# Designing a nanobody against a DUF5615 protein

The target is a DUF5615 domain-containing protein from a Candidatus Woesearchaeota archaeon. Its site spans a helix end (Lys54 to Leu57), strand residues Phe6, Ser26 and Phe28, and loop residues Gln4, Gln33, Glu34, Gly58 and Ile59. All structures here are modelled, so every binding effect is a prediction.

Target sequence: MDTQVFFLLEYNLQPLQMLLRGFRCSCFLPTDQEIGLSNDAEDPDIIARVSQQKIDLGIDRIIITRDKSFTTHLGNNKIKVIILNDKTKKHLFYNMRMKSLAKEIVATAQNMLQKSQGEQAIALLNALNSINN

Starting nanobody: QVQLQESGGGLVQAGGSLRLSCAASGYTVSTNTTGWYRQAPGKEREFVAAIRSDGSTRYADSVKGRFTISRDNAKNTVYLQMNSLKPEDTAVYYCAAVDLRRGGKFYWGQGTQVTVSS

In silico complex, binder last:
């Protein structure tokens, strides 16, 4: 049974938006109307908005970020995060391996929703291996 | 093809009541989350109330105890009963549909003005 997956992407990951939607996932940026944050929103603001929408609307969004320090703001929040470990950063968006990375993100998200339903979860994906192949 | 038709707004004196309605088409209220947001002049749109697919309800702290959200699944309609209205409740009220079958996309109604006079 496919669980509907809802993502929130950090702004610099915008190219992943359409790829993840191609896997039938919901995917928004912080500045999209559905989220309503400014483009200079900080990690605590993002966490608060995602947590509030989970409470208010029942949407358990998974945050995708390249910022490992994002987790220092989680505290006891029941937020799910996928961290992309990517040192090449700008090349991520032009590599034909982006579809493979998106597929791995979706698989990770589905596992998180199954095994950590309603709870905090953190996963690290190594995007550099996808690019170097 | 999601369409949300809001009604029931108007001018009311403080302490009064209004009932807002949101009739939906192209969207099934019973299997999704539907709610109400409001926006006062010069402020950001803020959450008011929601009813989820399992029937559970959620309210902003500022309206808890005074507002009641409900739905009629046969009419595919969501209601917001607003009692003990205060001037600070003055805003444009928007119905919000979160269509879980369409990736959780939000659809908004046109808004209905609620004005509470002292």
């Amino acid at each position: 049974m496919d669980t509907q997956v809802f993502f929130l992407l950090e702004y610099n990951l915008q190219p992943l938006q359409m790829l993840l939607r191609g896997f039938r996932c919901s995917c928004f940026l912080p500045t999209d109307q559905e989220i309503g944050l400014s483009n200079d929103a900080e990690d605590p603001d993002i966490i608060a908005r995602v947590s509030q929408q989970k409470i208010d609307l029942g949407i358990d969004r998974i945050i995708i970020t390249r910022d490992k320090s994002f987790t220092t703001h989680l505290g006891n929040n029941k937020i799910k995060v996928i961290i992309l470990n990517d040192k090449t950063k700008k090349h991520l968006f032009y590599n034909m391996r982006m579809k493979s990375l998106a597929k791995e993100i979706v698989a990770t998200a589905q596992n998180m929703l199954q095994k950590s339903q309603g709870e905090q979860a953190i996963a690290l994906l190594n995007a550099l291996n996808s690019i170097n192949n | 093809q999601v369409q949300l038709q809001e009604s029931g707004g108007g001018l009311v004196q403080a302490g009064g009541s209004l009932r807002l309605s949101c009739a939906a088409s192209g969207y099934t209220v019973s299997t999704n989350t539907t709610g109400w947001y409001r926006q006062a002049p010069g402020k950001e749109r803020e959450f008011v109330a929601a009813i989820r697919s399992d029937g559970s309800t959620r309210y902003a702290d500022s309206v808890k105890g005074r507002f009641t959200i409900s739905r009629d699944n046969a009419k595919n309609t969501v209601y917001l009963q607003m009692n003990s209205l205060k001037p600070e409740d003055t805003a444009v009220y928007y119905c919000a549909a979160v269509d879980l079958r369409r990736g959780g996309k939000f659809y908004w109604g046109q808004g209905t003005q609620v004005t509470v006079s002292s």

Numbering is sequential along each chain, with no antibody scheme applied.

Initially, the nanobody's Thr33 (CDR1), Val98 and Phe106 (both CDR3) rest against the target's Leu57, while Phe47 (framework) and Arg58 (CDR2) meet its Asp56. Each design alters the working design, the best so far. Changed residues always belong to the binder.

## 1. Positions 52 and 100

Changing arginine 52 to glycine and leucine 100 to phenylalanine is predicted to weaken the interaction. In CDR2, Arg52 hydrogen-bonds to the target's Ile55 backbone, while CDR3's Leu100 only grazes the target's Gln4 and Phe6. The variant has no reliable pose, perhaps because glycine lacks a side chain to donate that bond.

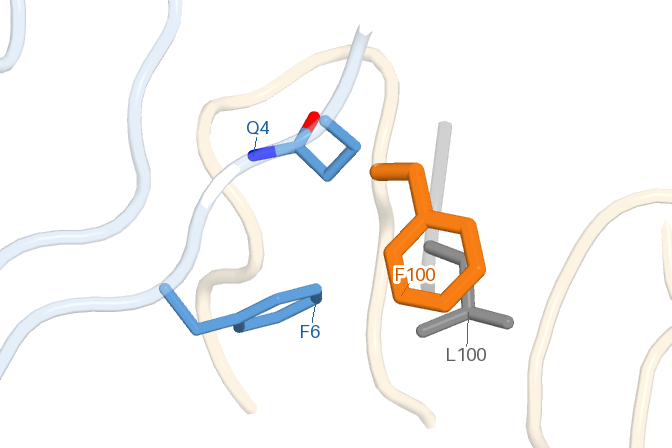
Leucine 100 to phenylalanine beside target Gln4 and Phe6, with old side chains gray, new ones orange and target residues blue. The close-ups each come from a single predicted structure, whose polar contacts are dashed; some don't hold up in repeat predictions, and the text doesn't count them.

## 2. Positions 103 and 105

With glycine 103 to threonine and lysine 105 to arginine in CDR3, the binder is predicted to far outperform the working design. Thr103 keeps the backbone hydrogen bond to target Ser26. Arg105 lies against target Glu34, which lysine only brushed, and the binder's Arg102 gains a backbone bond to Gln4. Branched threonine may steady the loop. Both changes carry forward.

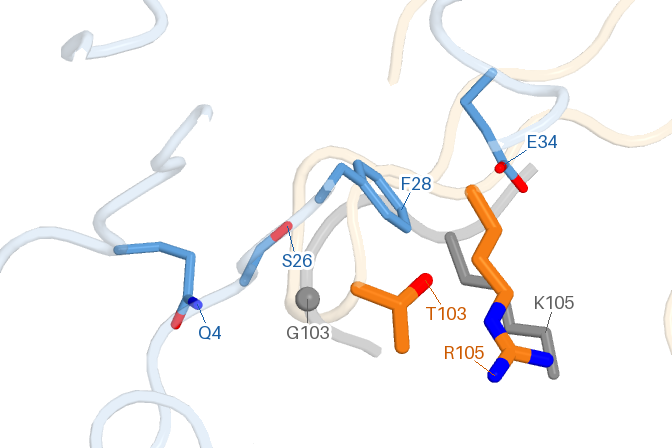
Glycine 103 to threonine and lysine 105 to arginine, with target Gln4, Ser26, Phe28 and Glu34.

## 3. Positions 104 and 106

With glycine 104 to isoleucine and phenylalanine 106 to arginine, the predicted hold is much less firm. Gly104 skims target Phe6, Ser26 and Phe28, and Phe106 covers Glu34 and Leu57. No dependable pose emerges. Isoleucine may crowd the strands, and arginine brings charge beside a greasy leucine.

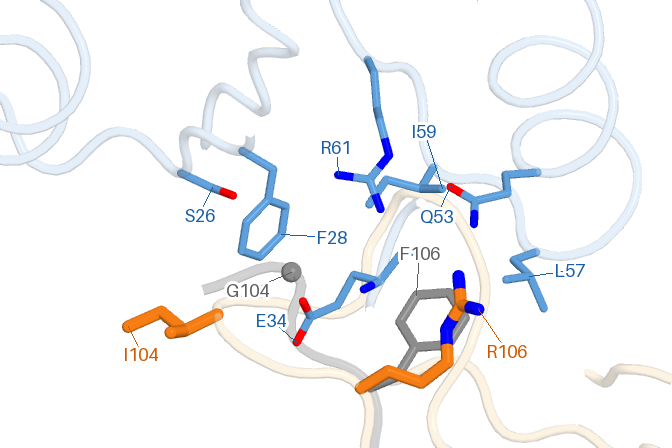
Glycine 104 to isoleucine and phenylalanine 106 to arginine, overlaid on the earlier pose near target Phe28, Glu34 and Leu57.

## 4. Positions 100 and 101

Judged against the working design, leucine 100 to valine with arginine 101 to threonine gives a firmer predicted hold. Valine keeps the hydrophobic contact that leucine now makes with target Ile59, and Thr101, like arginine, stays peripheral near Gln4. Framework Trp108 gains a hydrogen bond to target Gln33, suggesting that smaller residues let the binder settle differently. This becomes the working design.

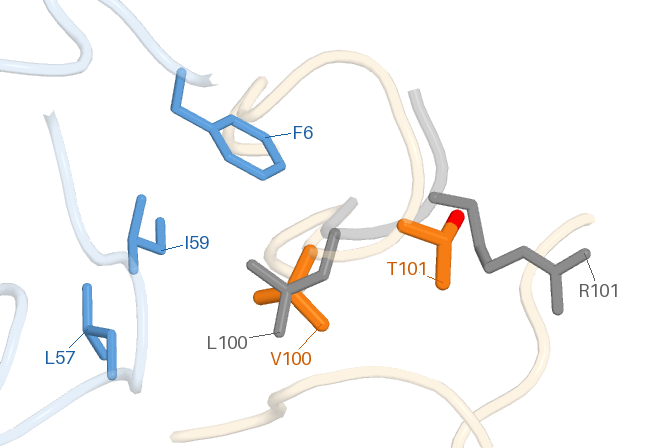
Leucine 100 to valine and arginine 101 to threonine, with target Phe6, Leu57 and Ile59.

## 5. Positions 101 and 102

Changing threonine 101 to tyrosine and arginine 102 to histidine greatly weakens the predicted interaction. Tyr101 still only grazes target Gln4 and Phe6, and His102 retains the backbone bond to Gln4. The binder's Phe106 loses the working design's backbone bond to Gln33, but that hardly explains so large a drop.

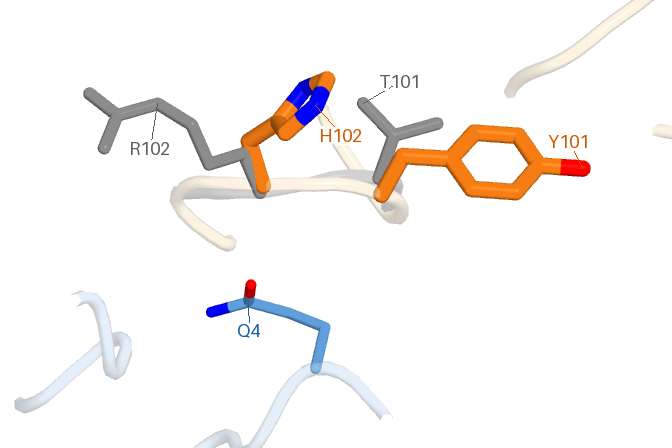
Threonine 101 to tyrosine and arginine 102 to histidine beside target Gln4.

## 6. Positions 58 and 103

With arginine 58 to tyrosine and threonine 103 to isoleucine, the binder is expected to fall far below the working design. Arg58 lies against target Ile55 and forms a salt bridge with Asp56, while Thr103 bonds to Ser26. Tyrosine removes the charge and isoleucine the hydroxyl, but without a trustworthy pose the cause stays open.

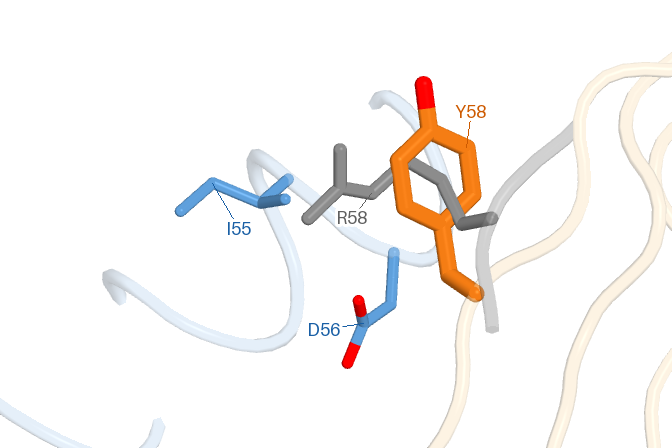
Arginine 58 to tyrosine beside target Ile55 and Asp56.

## 7. Positions 52 and 104

With arginine 52 to glutamine and glycine 104 to isoleucine, the modelled grip is far looser, and the binder cannot be placed reliably. Glutamine may be too short to reach the target's Ile55 backbone, and isoleucine again adds bulk against the strands.

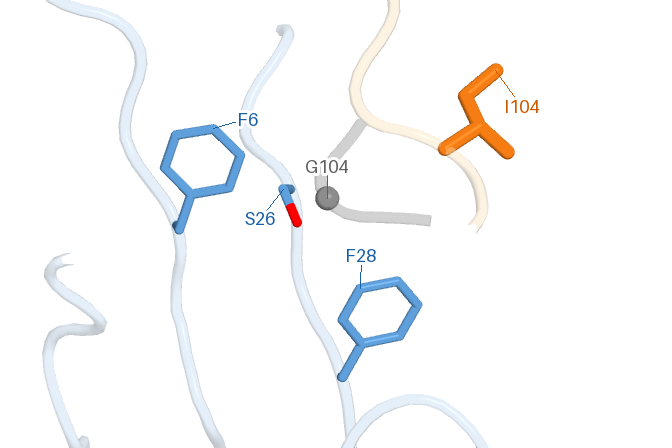
Glycine 104 to isoleucine, overlaid on the earlier pose near target Phe6, Ser26 and Phe28.

## 8. Positions 58 and 106

Relative to the working design, arginine 58 to lysine with phenylalanine 106 to leucine has a looser predicted hold. Lys58 keeps contact with target Ile55 but loses Asp56 despite its positive charge. Leu106 retains Gln33 and Glu34 but leaves Leu57, and the binder's Trp108 loses its bond to Gln33. These losses, with nothing gained, plausibly add up.

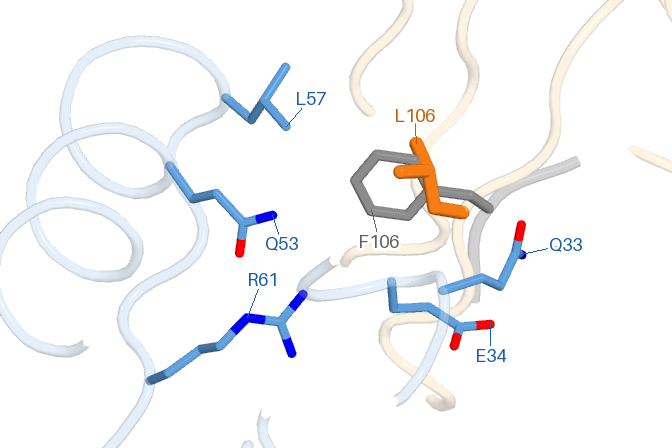
Phenylalanine 106 to leucine, with target Gln33, Glu34 and Leu57.

## 9. Positions 104 and 106

Changing glycine 104 to asparagine and phenylalanine 106 to glutamine is predicted to weaken the interaction sharply. No credible pose results. Glutamine replaces the ring covering target Glu34 and Leu57, and even modest asparagine may not fit where glycine skims the strands.

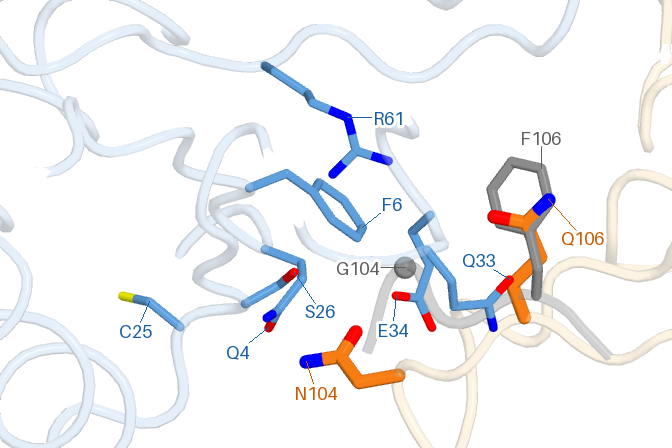
Glycine 104 to asparagine and phenylalanine 106 to glutamine, overlaid on the earlier pose near target Phe6, Ser26, Gln33 and Glu34.

## 10. Positions 98 and 100

With valine 98 to glycine and valine 100 to glycine, the binder is predicted to underperform badly. Both valines touch target Ile59, and Val98 also meets Leu57. The pose becomes uncertain, probably because glycines remove this hydrophobic cover and loosen CDR3.

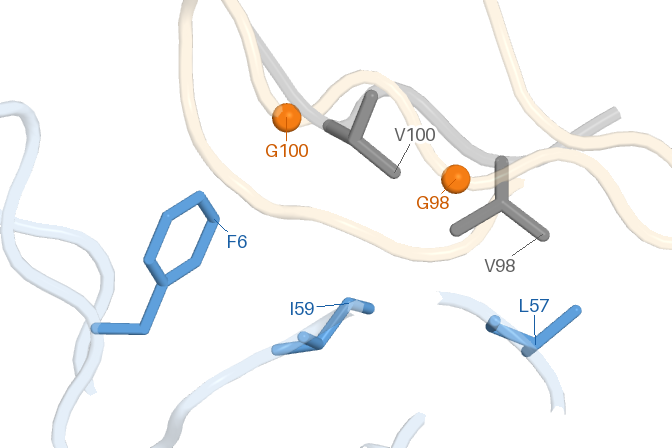
Valines 98 and 100 to glycine, with target Phe6, Leu57 and Ile59.

## 11. Positions 58 and 104

With arginine 58 to isoleucine and glycine 104 to glutamine, the computed hold is much weaker, with no convincing pose. Isoleucine cannot pair with target Asp56, but the recurring suspect is a side chain at 104, close against Phe6, Ser26 and Phe28.

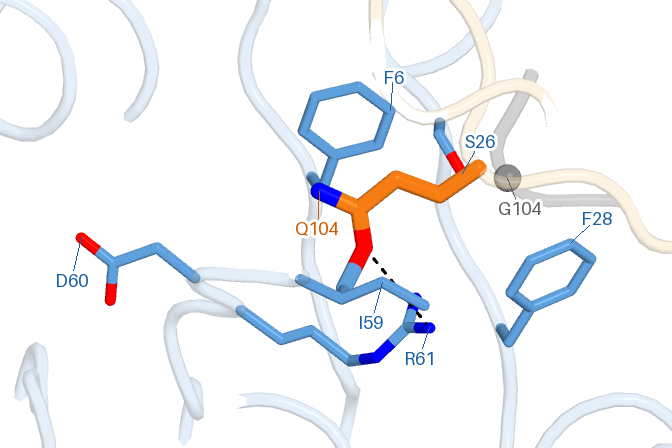
Glycine 104 to glutamine, with target Phe6, Ser26 and Phe28.

## 12. Positions 33 and 105

Against the working design, threonine 33 to isoleucine with arginine 105 to methionine gives a far looser predicted hold. Ile33 still touches target Leu57 but lacks the hydroxyl that bonds to its backbone, and the binder's Trp108 loses Gln33. Met105 removes a like-charge pairing with target Arg21 and meets Phe28, while the binder's Val100 gains Phe6. The added hydrophobic contact apparently cannot replace the lost bonds.

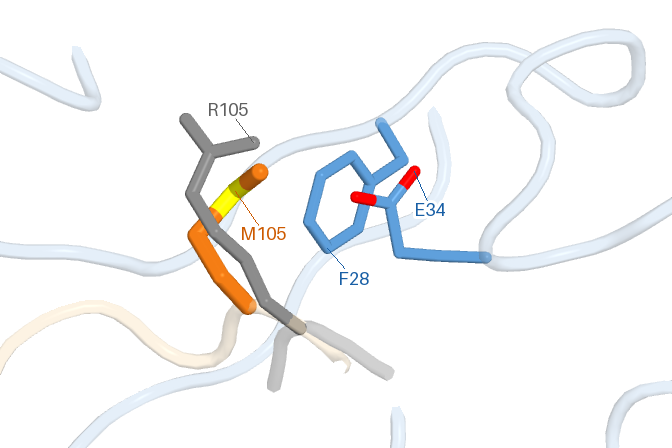
Arginine 105 to methionine beside target Phe28 and Glu34.

## 13. Positions 52 and 103

Changing arginine 52 to proline and threonine 103 to lysine severely weakens the predicted interaction, leaving no reliable pose. Proline cannot donate a hydrogen bond to target Ile55, and lysine puts a long, charged chain where threonine bonds to Ser26.

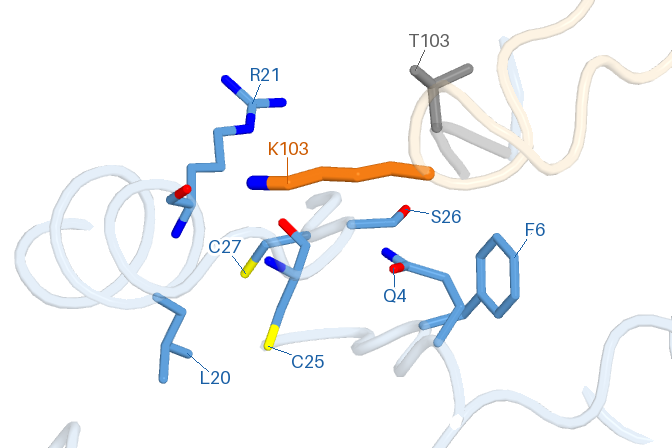
Threonine 103 to lysine, overlaid on the earlier pose near target Gln4, Arg21 and Ser26.

## 14. Positions 33 and 52

With threonine 33 to proline and arginine 52 to leucine, the binder is expected to trail the working design by far. Its placement is uncertain, plausibly because neither new side chain can bond to the target backbone at Leu57 or Ile55.

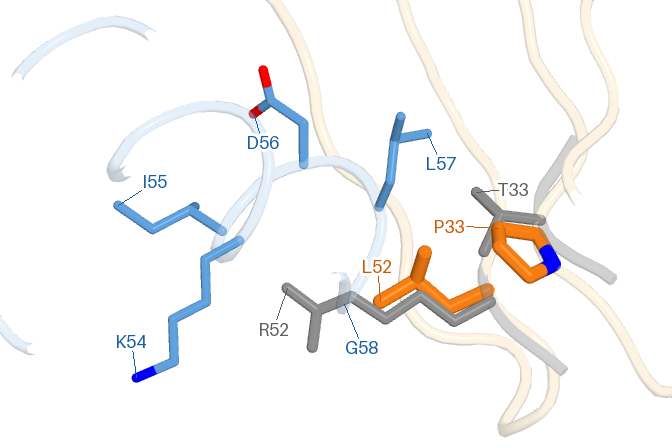
Threonine 33 to proline and arginine 52 to leucine, with target Lys54 to Gly58.

## 15. Positions 33 and 105

With threonine 33 to isoleucine and arginine 105 to aspartate, the predicted grip is far less firm. Ile33 again touches target Leu57 without bonding, and Asp105 only brushes Phe28. The binder's Val100 gains Phe6, but its Arg102, Phe106 and Trp108 lose their bonds to Gln4 and Gln33. The shared Ile33 may explain both this result and design 12.

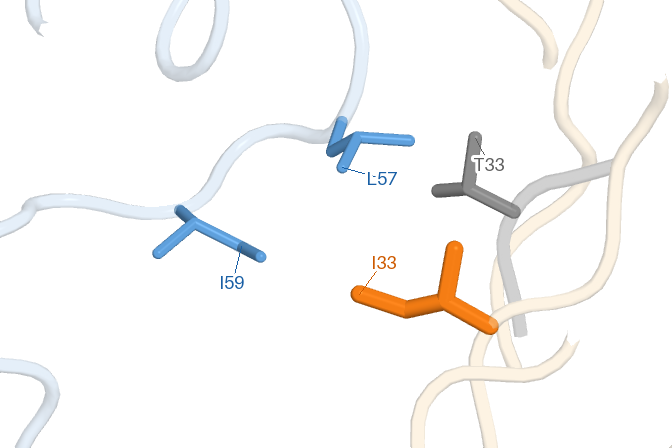
Threonine 33 to isoleucine beside target Leu57 and Ile59.

## 16. Positions 58 and 106

Judged against the working design, arginine 58 to proline with phenylalanine 106 to threonine has a firmer predicted hold. Pro58 rests on target Asp56, giving up Ile55 and the salt bridge. Thr106 leaves Leu57 but makes backbone hydrogen bonds to both Gln33 and Glu34, and the binder's Arg52 gains contact with Gly58. Compact side chains may allow a closer fit. Both changes stay.

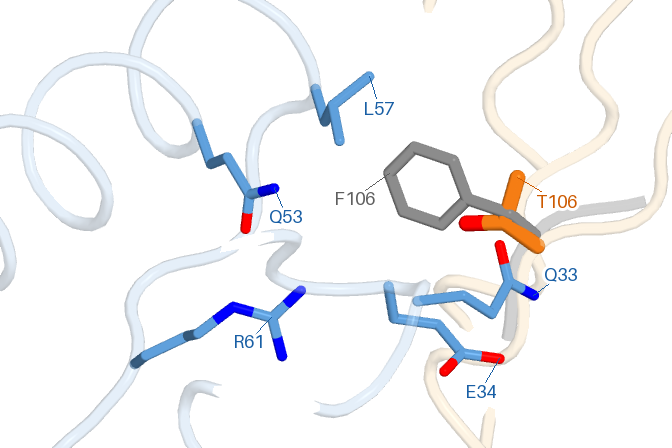
Phenylalanine 106 to threonine, with target Gln33, Glu34 and Leu57.

## What the predictions favor

Design 16 is the best overall, combining the changes of designs 2, 4 and 16. It has a confidently modelled interface and is predicted to bind far better than the start.

Final nanobody: QVQLQESGGGLVQAGGSLRLSCAASGYTVSTNTTGWYRQAPGKEREFVAAIRSDGSTPYADSVKGRFTISRDNAKNTVYLQMNSLKPEDTAVYYCAAVDVTRTGRTYWGQGTQVTVSS

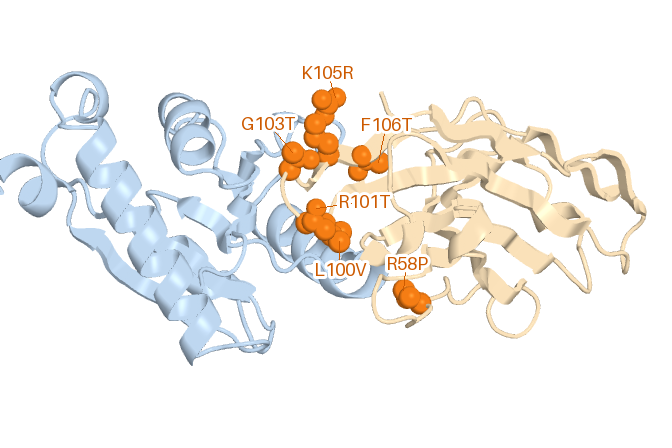
The final complex, with the target pale blue, the binder pale orange and side chains that differ from the start as orange spheres.

Because changes came in pairs, each position's role is an inference. At the target's helix end, the predictions favor hydrogen-bond donors for its backbone: the binder's Thr33 for Leu57, and Arg52 for Ile55. They favor compact hydrophobic Val98 and Val100 over the target's Leu57 and Ile59, with Phe47 and Pro58 against Asp56. Neither a salt bridge at 58 nor a ring at 106 appears essential.

Along CDR3, the favored design makes backbone bonds from Arg102 to target Gln4, Thr103 to Ser26, and Thr106 to Gln33 and Glu34. Its Arg105 lies on Phe28, and framework Trp108 bonds to Gln33.

The models argue against any side chain at 104, bulky replacements at 101 or 103, stripping both valines, and giving up the donors at 33 and 52.